Side-Chain Choices in a Minibinder Against a RelE/ParE Family Toxin

The surface covered by the binder was largely helical, with a patch of aromatic side chains bordered by acidic and basic residues and by the start of the chain. It belonged to a RelE/ParE family toxin from a type II toxin-antitoxin system of Halobacteria.

Target sequence: MAETEYSERAADWLRDAEPDVQEQVMKRIEQAQDFPDHFLDRPRGSEYYKLRAGDYRAIIDWQRSRDPEVLFVREIDHRSTIYD

Starting sequence of the 94-residue minibinder: NKKLTLKESAKLAKRLSSRLTKIGEENLQGKVTEEDMDFIQYIFKKAIKKVKELESDDSKLAKEIRSLYTATMKKVFPALTKDQRERLLKYLAQ

Predicted structure:
């Protein structure tokens, strides 16, 4: 099972989000911690993974060399701001 | 993706069973998202595969894993709507 860490930008985004949006995004990240291979999608040419949470997307640096592995959430934003 | 020890598999089964139970409760309140359905579908598939993998393992821990997944799926499946159950069964038949 991976652990989750947040960048300051992602943490600030979550703190400023409406409570239901915050809950939705964090719940989806928690689900991805169980099976990151299945739930994270890596766009072609990208070092980072993308996680879908409703209308929002999280950009994740999956740090597999750590023990336990870490899903480092770099950025969260609306899908219209982060290309699908 | 990596093979887990039986002890690690038991810890995972406890965590996933708790999460599935909570989603089942939320579904009765109409709060289940498409992401939740994706999670339910994948966990049911993994749980069924693990129960089958361990079906001949008579160790205490293997029996606990099989019992926990089976009990959790029996609890969560009726908490799904008719459409959700049909979607799940179609997914599992693949």
């Amino acid at each position: 099972m991976a652990e989750t860490e947040y960048s300051e930008r992602a943490a600030d985004w979550l703190r400023d989000a409406e409570p239901d949006v915050q809950e939705q995004v964090m719940k989806r990240i928690e689900q991805a911690q169980d099976f990151p291979d299945h739930f994270l999608d890596r766009p072609r040419g990208s070092e980072y993974y993308k996680l879908r949470a409703g209308d929002y997307r999280a950009i994740i640096d999956w740090q597999r060399s750590r023990d336990p592995e870490v899903l480092f959430v770099r950025e969260i934003d609306h899908r219209s701001t982060i290309y699908d | 993706n990596k093979k887990l020890t039986l002890k690690e598999s038991a810890k995972l089964a406890k965590r996933l069973s708790s999460r599935l139970t909570k989603i089942g409760e939320e579904n009765l309140q109409g709060k289940v998202t498409e992401e939740d359905m994706d999670f339910i579908q994948y966990i049911f598939k993994k749980a069924i595969k693990k129960v089958k993998e361990l079906e001949s393992d008579d160790s205490k821990l293997a029996k606990e894993i099989r019992s926990l997944y089976t009990a959790t799926m029996k609890k969560v499946f009726p908490a799904l709507t008719k459409d959700q159950r049909e979607r799940l069964l179609k997914y599992l038949a693949q």

All structures and binding outcomes here were predicted by computation, and none was measured. Each candidate was made from, and compared with, the best design so far, called the baseline.

The first candidate carried D36E in the binder's second helix, where Asp36 formed a salt bridge with target Lys27 and a hydrogen bond to target Gln31. In the presence of D36E, predicted binding appeared greatly diminished. The binder could no longer be placed reliably on the target. Glutamate kept the charge but added a methylene group, which suggested that the site was sensitive to side-chain length.

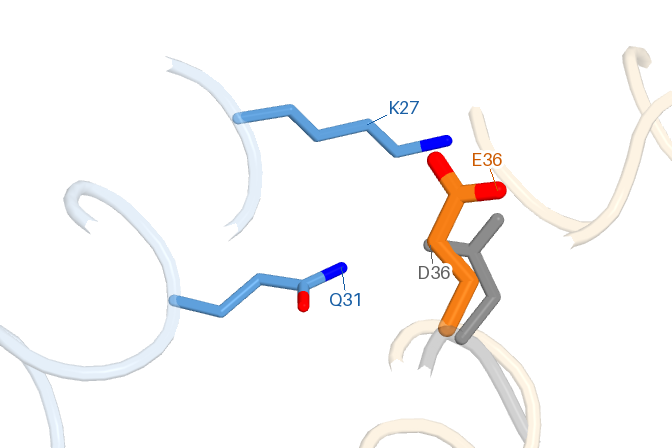
D36E is overlaid on the baseline pose, with the old side chain gray, the new one orange, and target Lys27 and Gln31 blue. These views use one predicted model apiece and draw its polar contacts as dashes; a bond that most other predictions lack is treated as absent in the text.

F39Y added a hydroxyl to binder Phe39, which rested against target Gln31 and Phe39. This second-helix mutation strengthened predicted binding and entered the baseline. Tyrosine kept both contacts, while binder Leu12 shifted from target Phe35 to Met1 and Asp34, and binder Lys22 paired with target Glu23. The ring probably preserved the packing while offering a polar group to the edge of the aromatic patch.

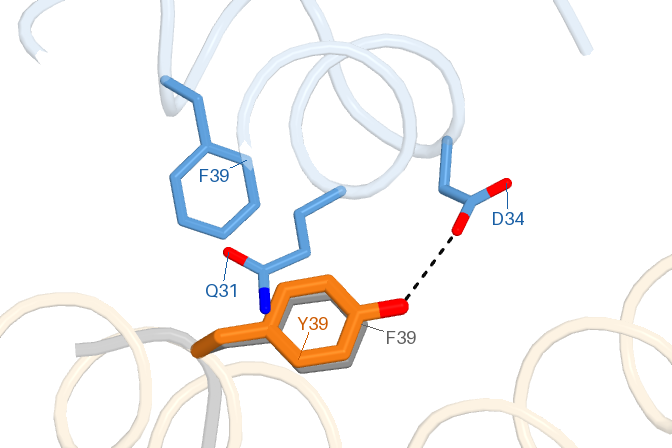
F39Y is shown with target Gln31, Asp34 and Phe39.

The next candidate combined R15V and D36H. Arg15, in the binder's first helix, lay against target Met1 and paired with Asp34, while binder Asp36 held target Lys27 and Gln31. The two mutations severely compromised predicted affinity, and no dependable binding arrangement emerged. Each removed a charged partner for the target, but their effects could not be separated here.

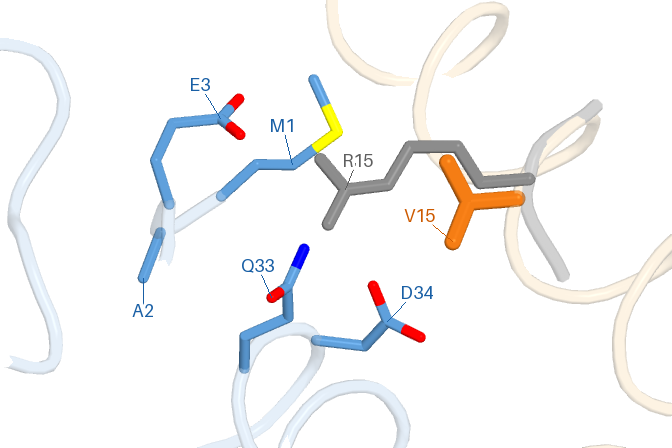
R15V is overlaid on the baseline pose beside target Met1, Glu3 and Asp34.

I43A shortened a second-helix residue that leaned on target Phe35. With I43A present, modelled binding appeared greatly enhanced, and this candidate became the baseline. Alanine only grazed Phe35, but binder Lys11 and Arg19 gained salt bridges to target Glu3 and Glu30, respectively. The Lys22 bridge was lost, and binder Glu8 approached the like-charged target Asp67. Removing bulk may have let the helices settle more favorably against the target.

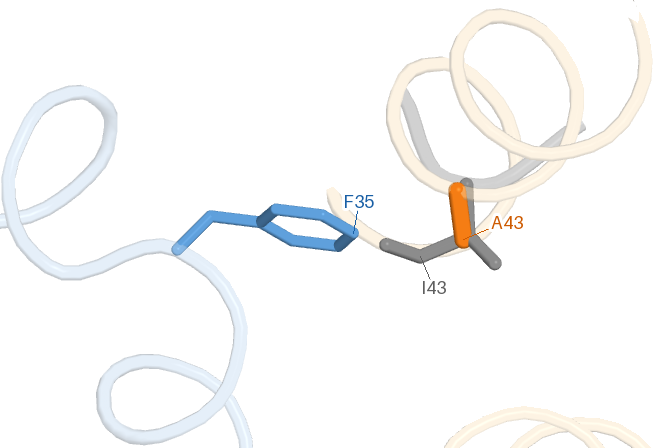
I43A is shown with target Phe35.

D36H was then tested alone, replacing the binder's link to target Lys27 and Gln31. This mutation sharply weakened predicted binding. Histidine made only glancing contact with either residue, probably because a bulky, mostly neutral ring could not stand in for a compact carboxylate.

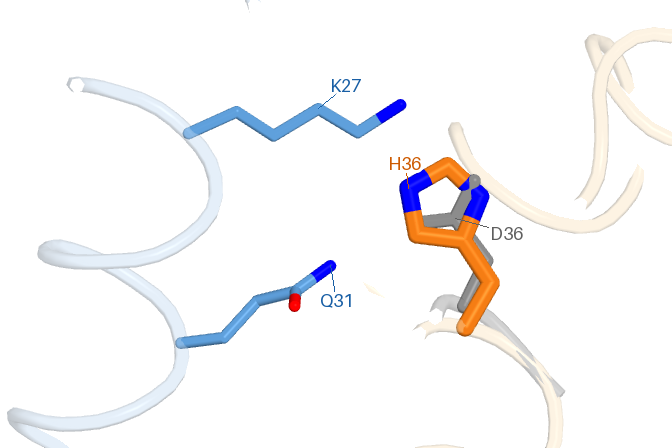
D36H is shown with target Lys27 and Gln31.

Y42L replaced a second-helix tyrosine that lay across target Phe35, His38 and Phe39. The mutation spared predicted affinity without improving it, so the baseline kept tyrosine. Leucine reached the same residues, suggesting that hydrophobic packing mattered more here than an aromatic ring. Elsewhere the binder gained polar contacts with target Arg28 and His38, while its Glu35 lost hold of target Ala53 and Gly54.

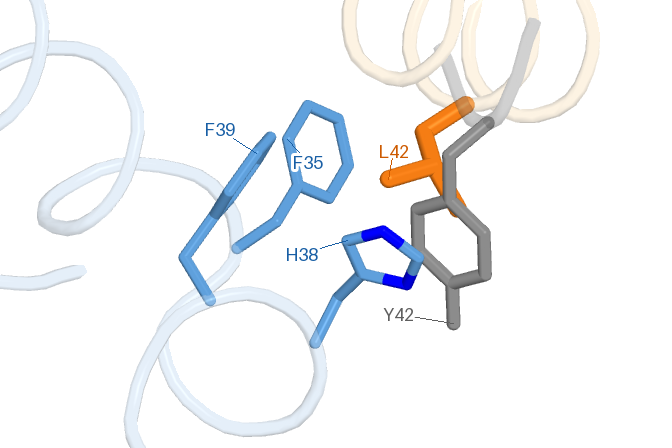
Y42L is shown with target Phe35, His38 and Phe39.

Y39I changed binder Tyr39, which by now nestled among target Gln31, Asp34, Phe35 and Phe39 and hydrogen-bonded to Asp34. In its presence, computed binding appeared greatly diminished. The complex had no reliable geometry. Isoleucine, shorter and branched near the backbone, presumably supplied neither the ring's broad surface nor its polar tip.

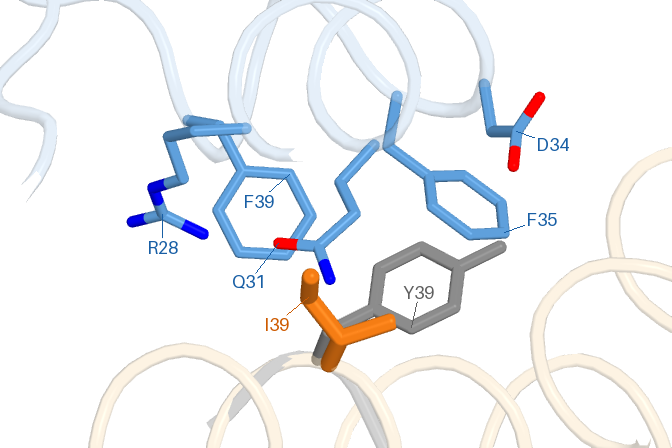
Y39I is overlaid on the baseline pose beside target Gln31, Asp34, Phe35 and Phe39.

D38E lengthened a second-helix aspartate that only brushed target Arg28 and Phe39. This conservative mutation left predicted binding about as it was and was not retained. Glutamate reached Arg28 to form a salt bridge, whose benefit may have been offset by the cost of ordering a flexible side chain and displacing water.

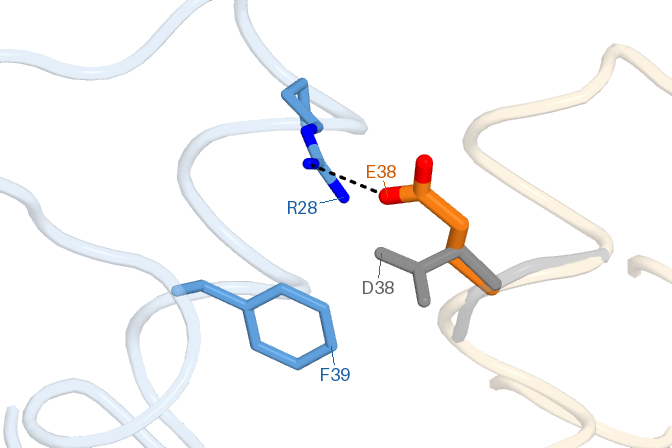
D38E is shown with target Arg28 and Phe39.

Another candidate paired L12I in the first helix with E35V in the second. Binder Leu12 touched target Met1 and Asp34, and binder Glu35 lay against target Arg28 and Ala53 while hydrogen-bonding to the Gly54 backbone. Together the mutations severely compromised predicted affinity. Ile12 retained only Met1, Val35 retained only Arg28, and binder Lys11 lost its contacts with target Met1 and Glu3. Valine's inability to make the hydrogen bond was a plausible cause, although neither mutation was tested alone.

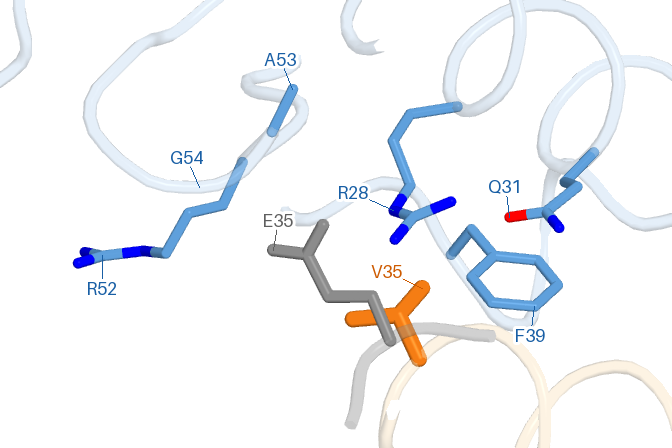
E35V is shown with target Arg28, Ala53, Gly54 and their neighbors.

R15V was next made by itself. In this baseline, binder Arg15 touched target Met1, hydrogen-bonded to the Ala2 backbone and bridged Glu3 and Asp34. With R15V present, predicted binding appeared diminished. Valine kept only the Met1 contact, and the bridge from binder Lys11 to target Glu3 also disappeared. This acidic region seemed to favor a long, positively charged side chain.

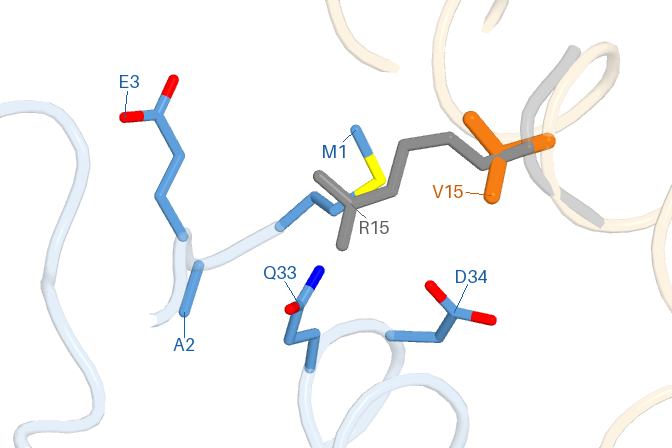
R15V is shown with target Met1, Ala2, Glu3 and Asp34.

L16N put an amide in place of a first-helix leucine that sat against target Asp34 and Phe35. The polar mutation left modelled binding essentially unchanged, and the baseline stood. Asparagine still met Phe35 and now hydrogen-bonded to Asp34, perhaps compensating for the loss of hydrophobic surface.

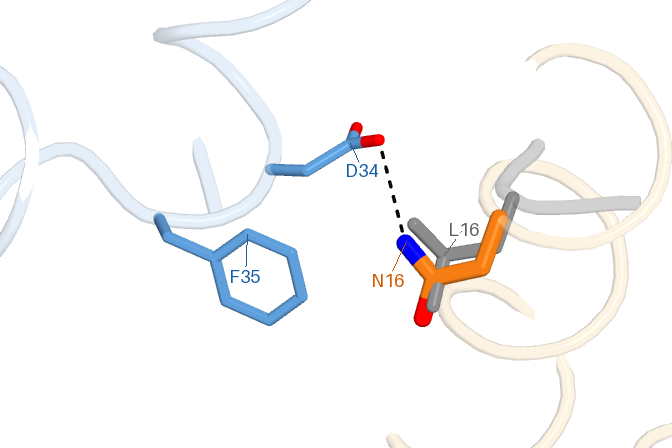
L16N is shown with target Asp34 and Phe35.

D36I introduced a hydrophobic side chain where binder Asp36 engaged target Lys27 and Gln31. The mutation heavily compromised predicted affinity, leaving the binder's placement uncertain. Isoleucine could form neither polar interaction. Taken with glutamate and histidine, it implied that both the charge and the short reach of aspartate mattered.

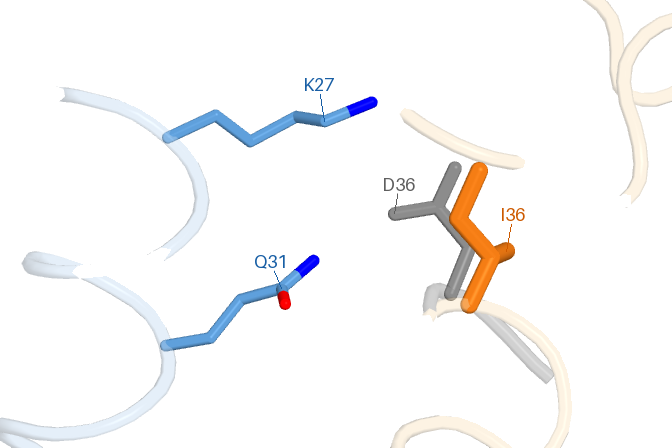
D36I is overlaid on the baseline pose beside target Lys27 and Gln31.

R15Y placed an aromatic ring where binder Arg15 contacted target Met1, Ala2, Glu3 and Asp34. In the presence of R15Y, computed binding appeared greatly diminished. Like valine, tyrosine kept only Met1, again pointing to the value of arginine's polar contacts. The contacts did not explain why the penalty was larger than with valine.

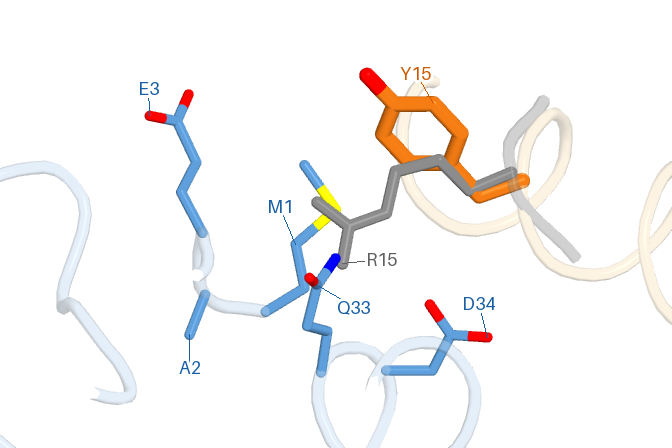
R15Y is shown with target Met1, Ala2, Glu3 and Asp34.

L16V and I23L were made together in the binder's first helix, where Leu16 met target Asp34 and Phe35 and Ile23 skimmed target Gln31. The pair strengthened predicted binding, and both entered the baseline. Val16 kept the same partners, Leu23 lightly touched target Lys27 and Gln31, and binder Glu26 no longer lay close to target Glu23. Relief of that repulsion may have helped, but neither mutation could be credited individually.

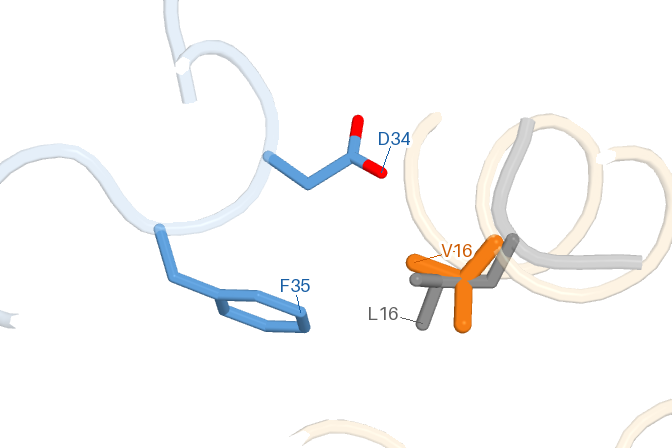
L16V is shown with target Asp34 and Phe35.

L6A and E26N also lay in the first helix. Binder Leu6 had no persistent contact with the target, whereas Glu26 formed a salt bridge with target Lys27. The combination compromised predicted affinity. Neither new residue engaged the target consistently, and binder Arg15 and Arg19 lost hydrogen bonds to the backbone of target Gln33 and Glu30. The missing salt bridge was a likely cause, though an effect of L6A on the binder's fold could not be excluded.

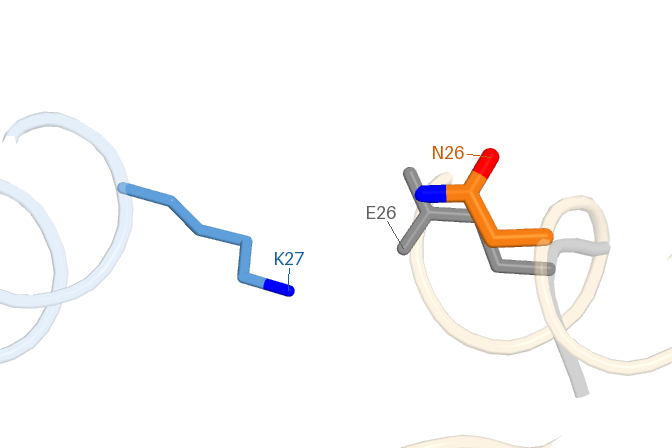
E26N is shown with target Lys27.

E8N and A43L altered one residue in each of the two helices. Binder Glu8 sat near the negative charge of target Asp67, and binder Ala43 scarcely reached target Phe35. With both present, predicted binding appeared greatly diminished, and no trustworthy complex was obtained. Renewed crowding at position 43 would fit the earlier preference for alanine over isoleucine, but the contribution of E8N remained unknown.

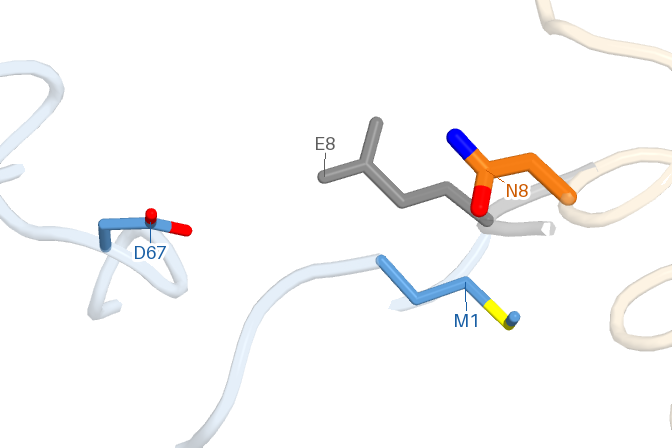
E8N is overlaid on the baseline pose beside target Met1 and Asp67.

The best design overall carried F39Y, I43A, L16V and I23L. Its predicted binding was far better than that of the starting design, and its interface was modelled with confidence.

Final sequence: NKKLTLKESAKLAKRVSSRLTKLGEENLQGKVTEEDMDYIQYAFKKAIKKVKELESDDSKLAKEIRSLYTATMKKVFPALTKDQRERLLKYLAQ

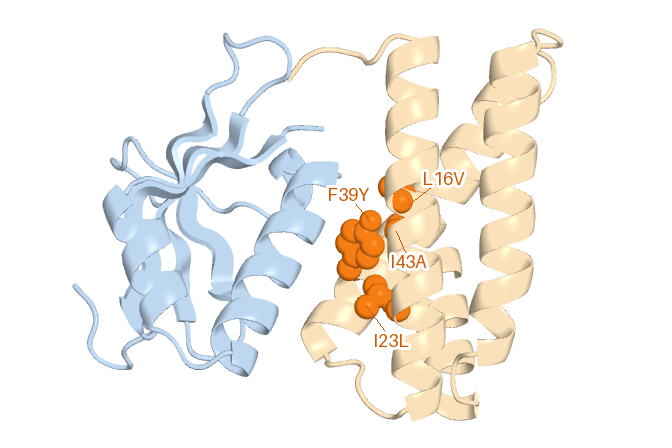
The whole final complex is shown with the target pale blue, the binder pale orange, and the side chains that differ from the start as orange spheres.

The predictions favored a binder that covered the target's aromatic patch and matched the charges around it. In the second helix, they favored aspartate at position 36 for target Lys27 and Gln31, tyrosine at 39 for packing and a hydrogen bond to target Asp34, and a small residue at 43 opposite target Phe35. In the first helix, they favored arginine at 15 for target Glu3 and Asp34, accompanied by binder Lys11 and Arg19, which were never varied. Binder Glu26, Glu35 and Leu12 seemed worth keeping, on the evidence of paired mutations only.

Other binder positions were more permissive: 42 accepted tyrosine or leucine, 38 either acidic residue, and 16 leucine, asparagine or, alongside Leu23, valine. The changes that the predictions counseled against were lengthening or neutralizing Asp36, removing the ring at 39, giving up the positive charge at 15, and placing a bulky side chain at 43.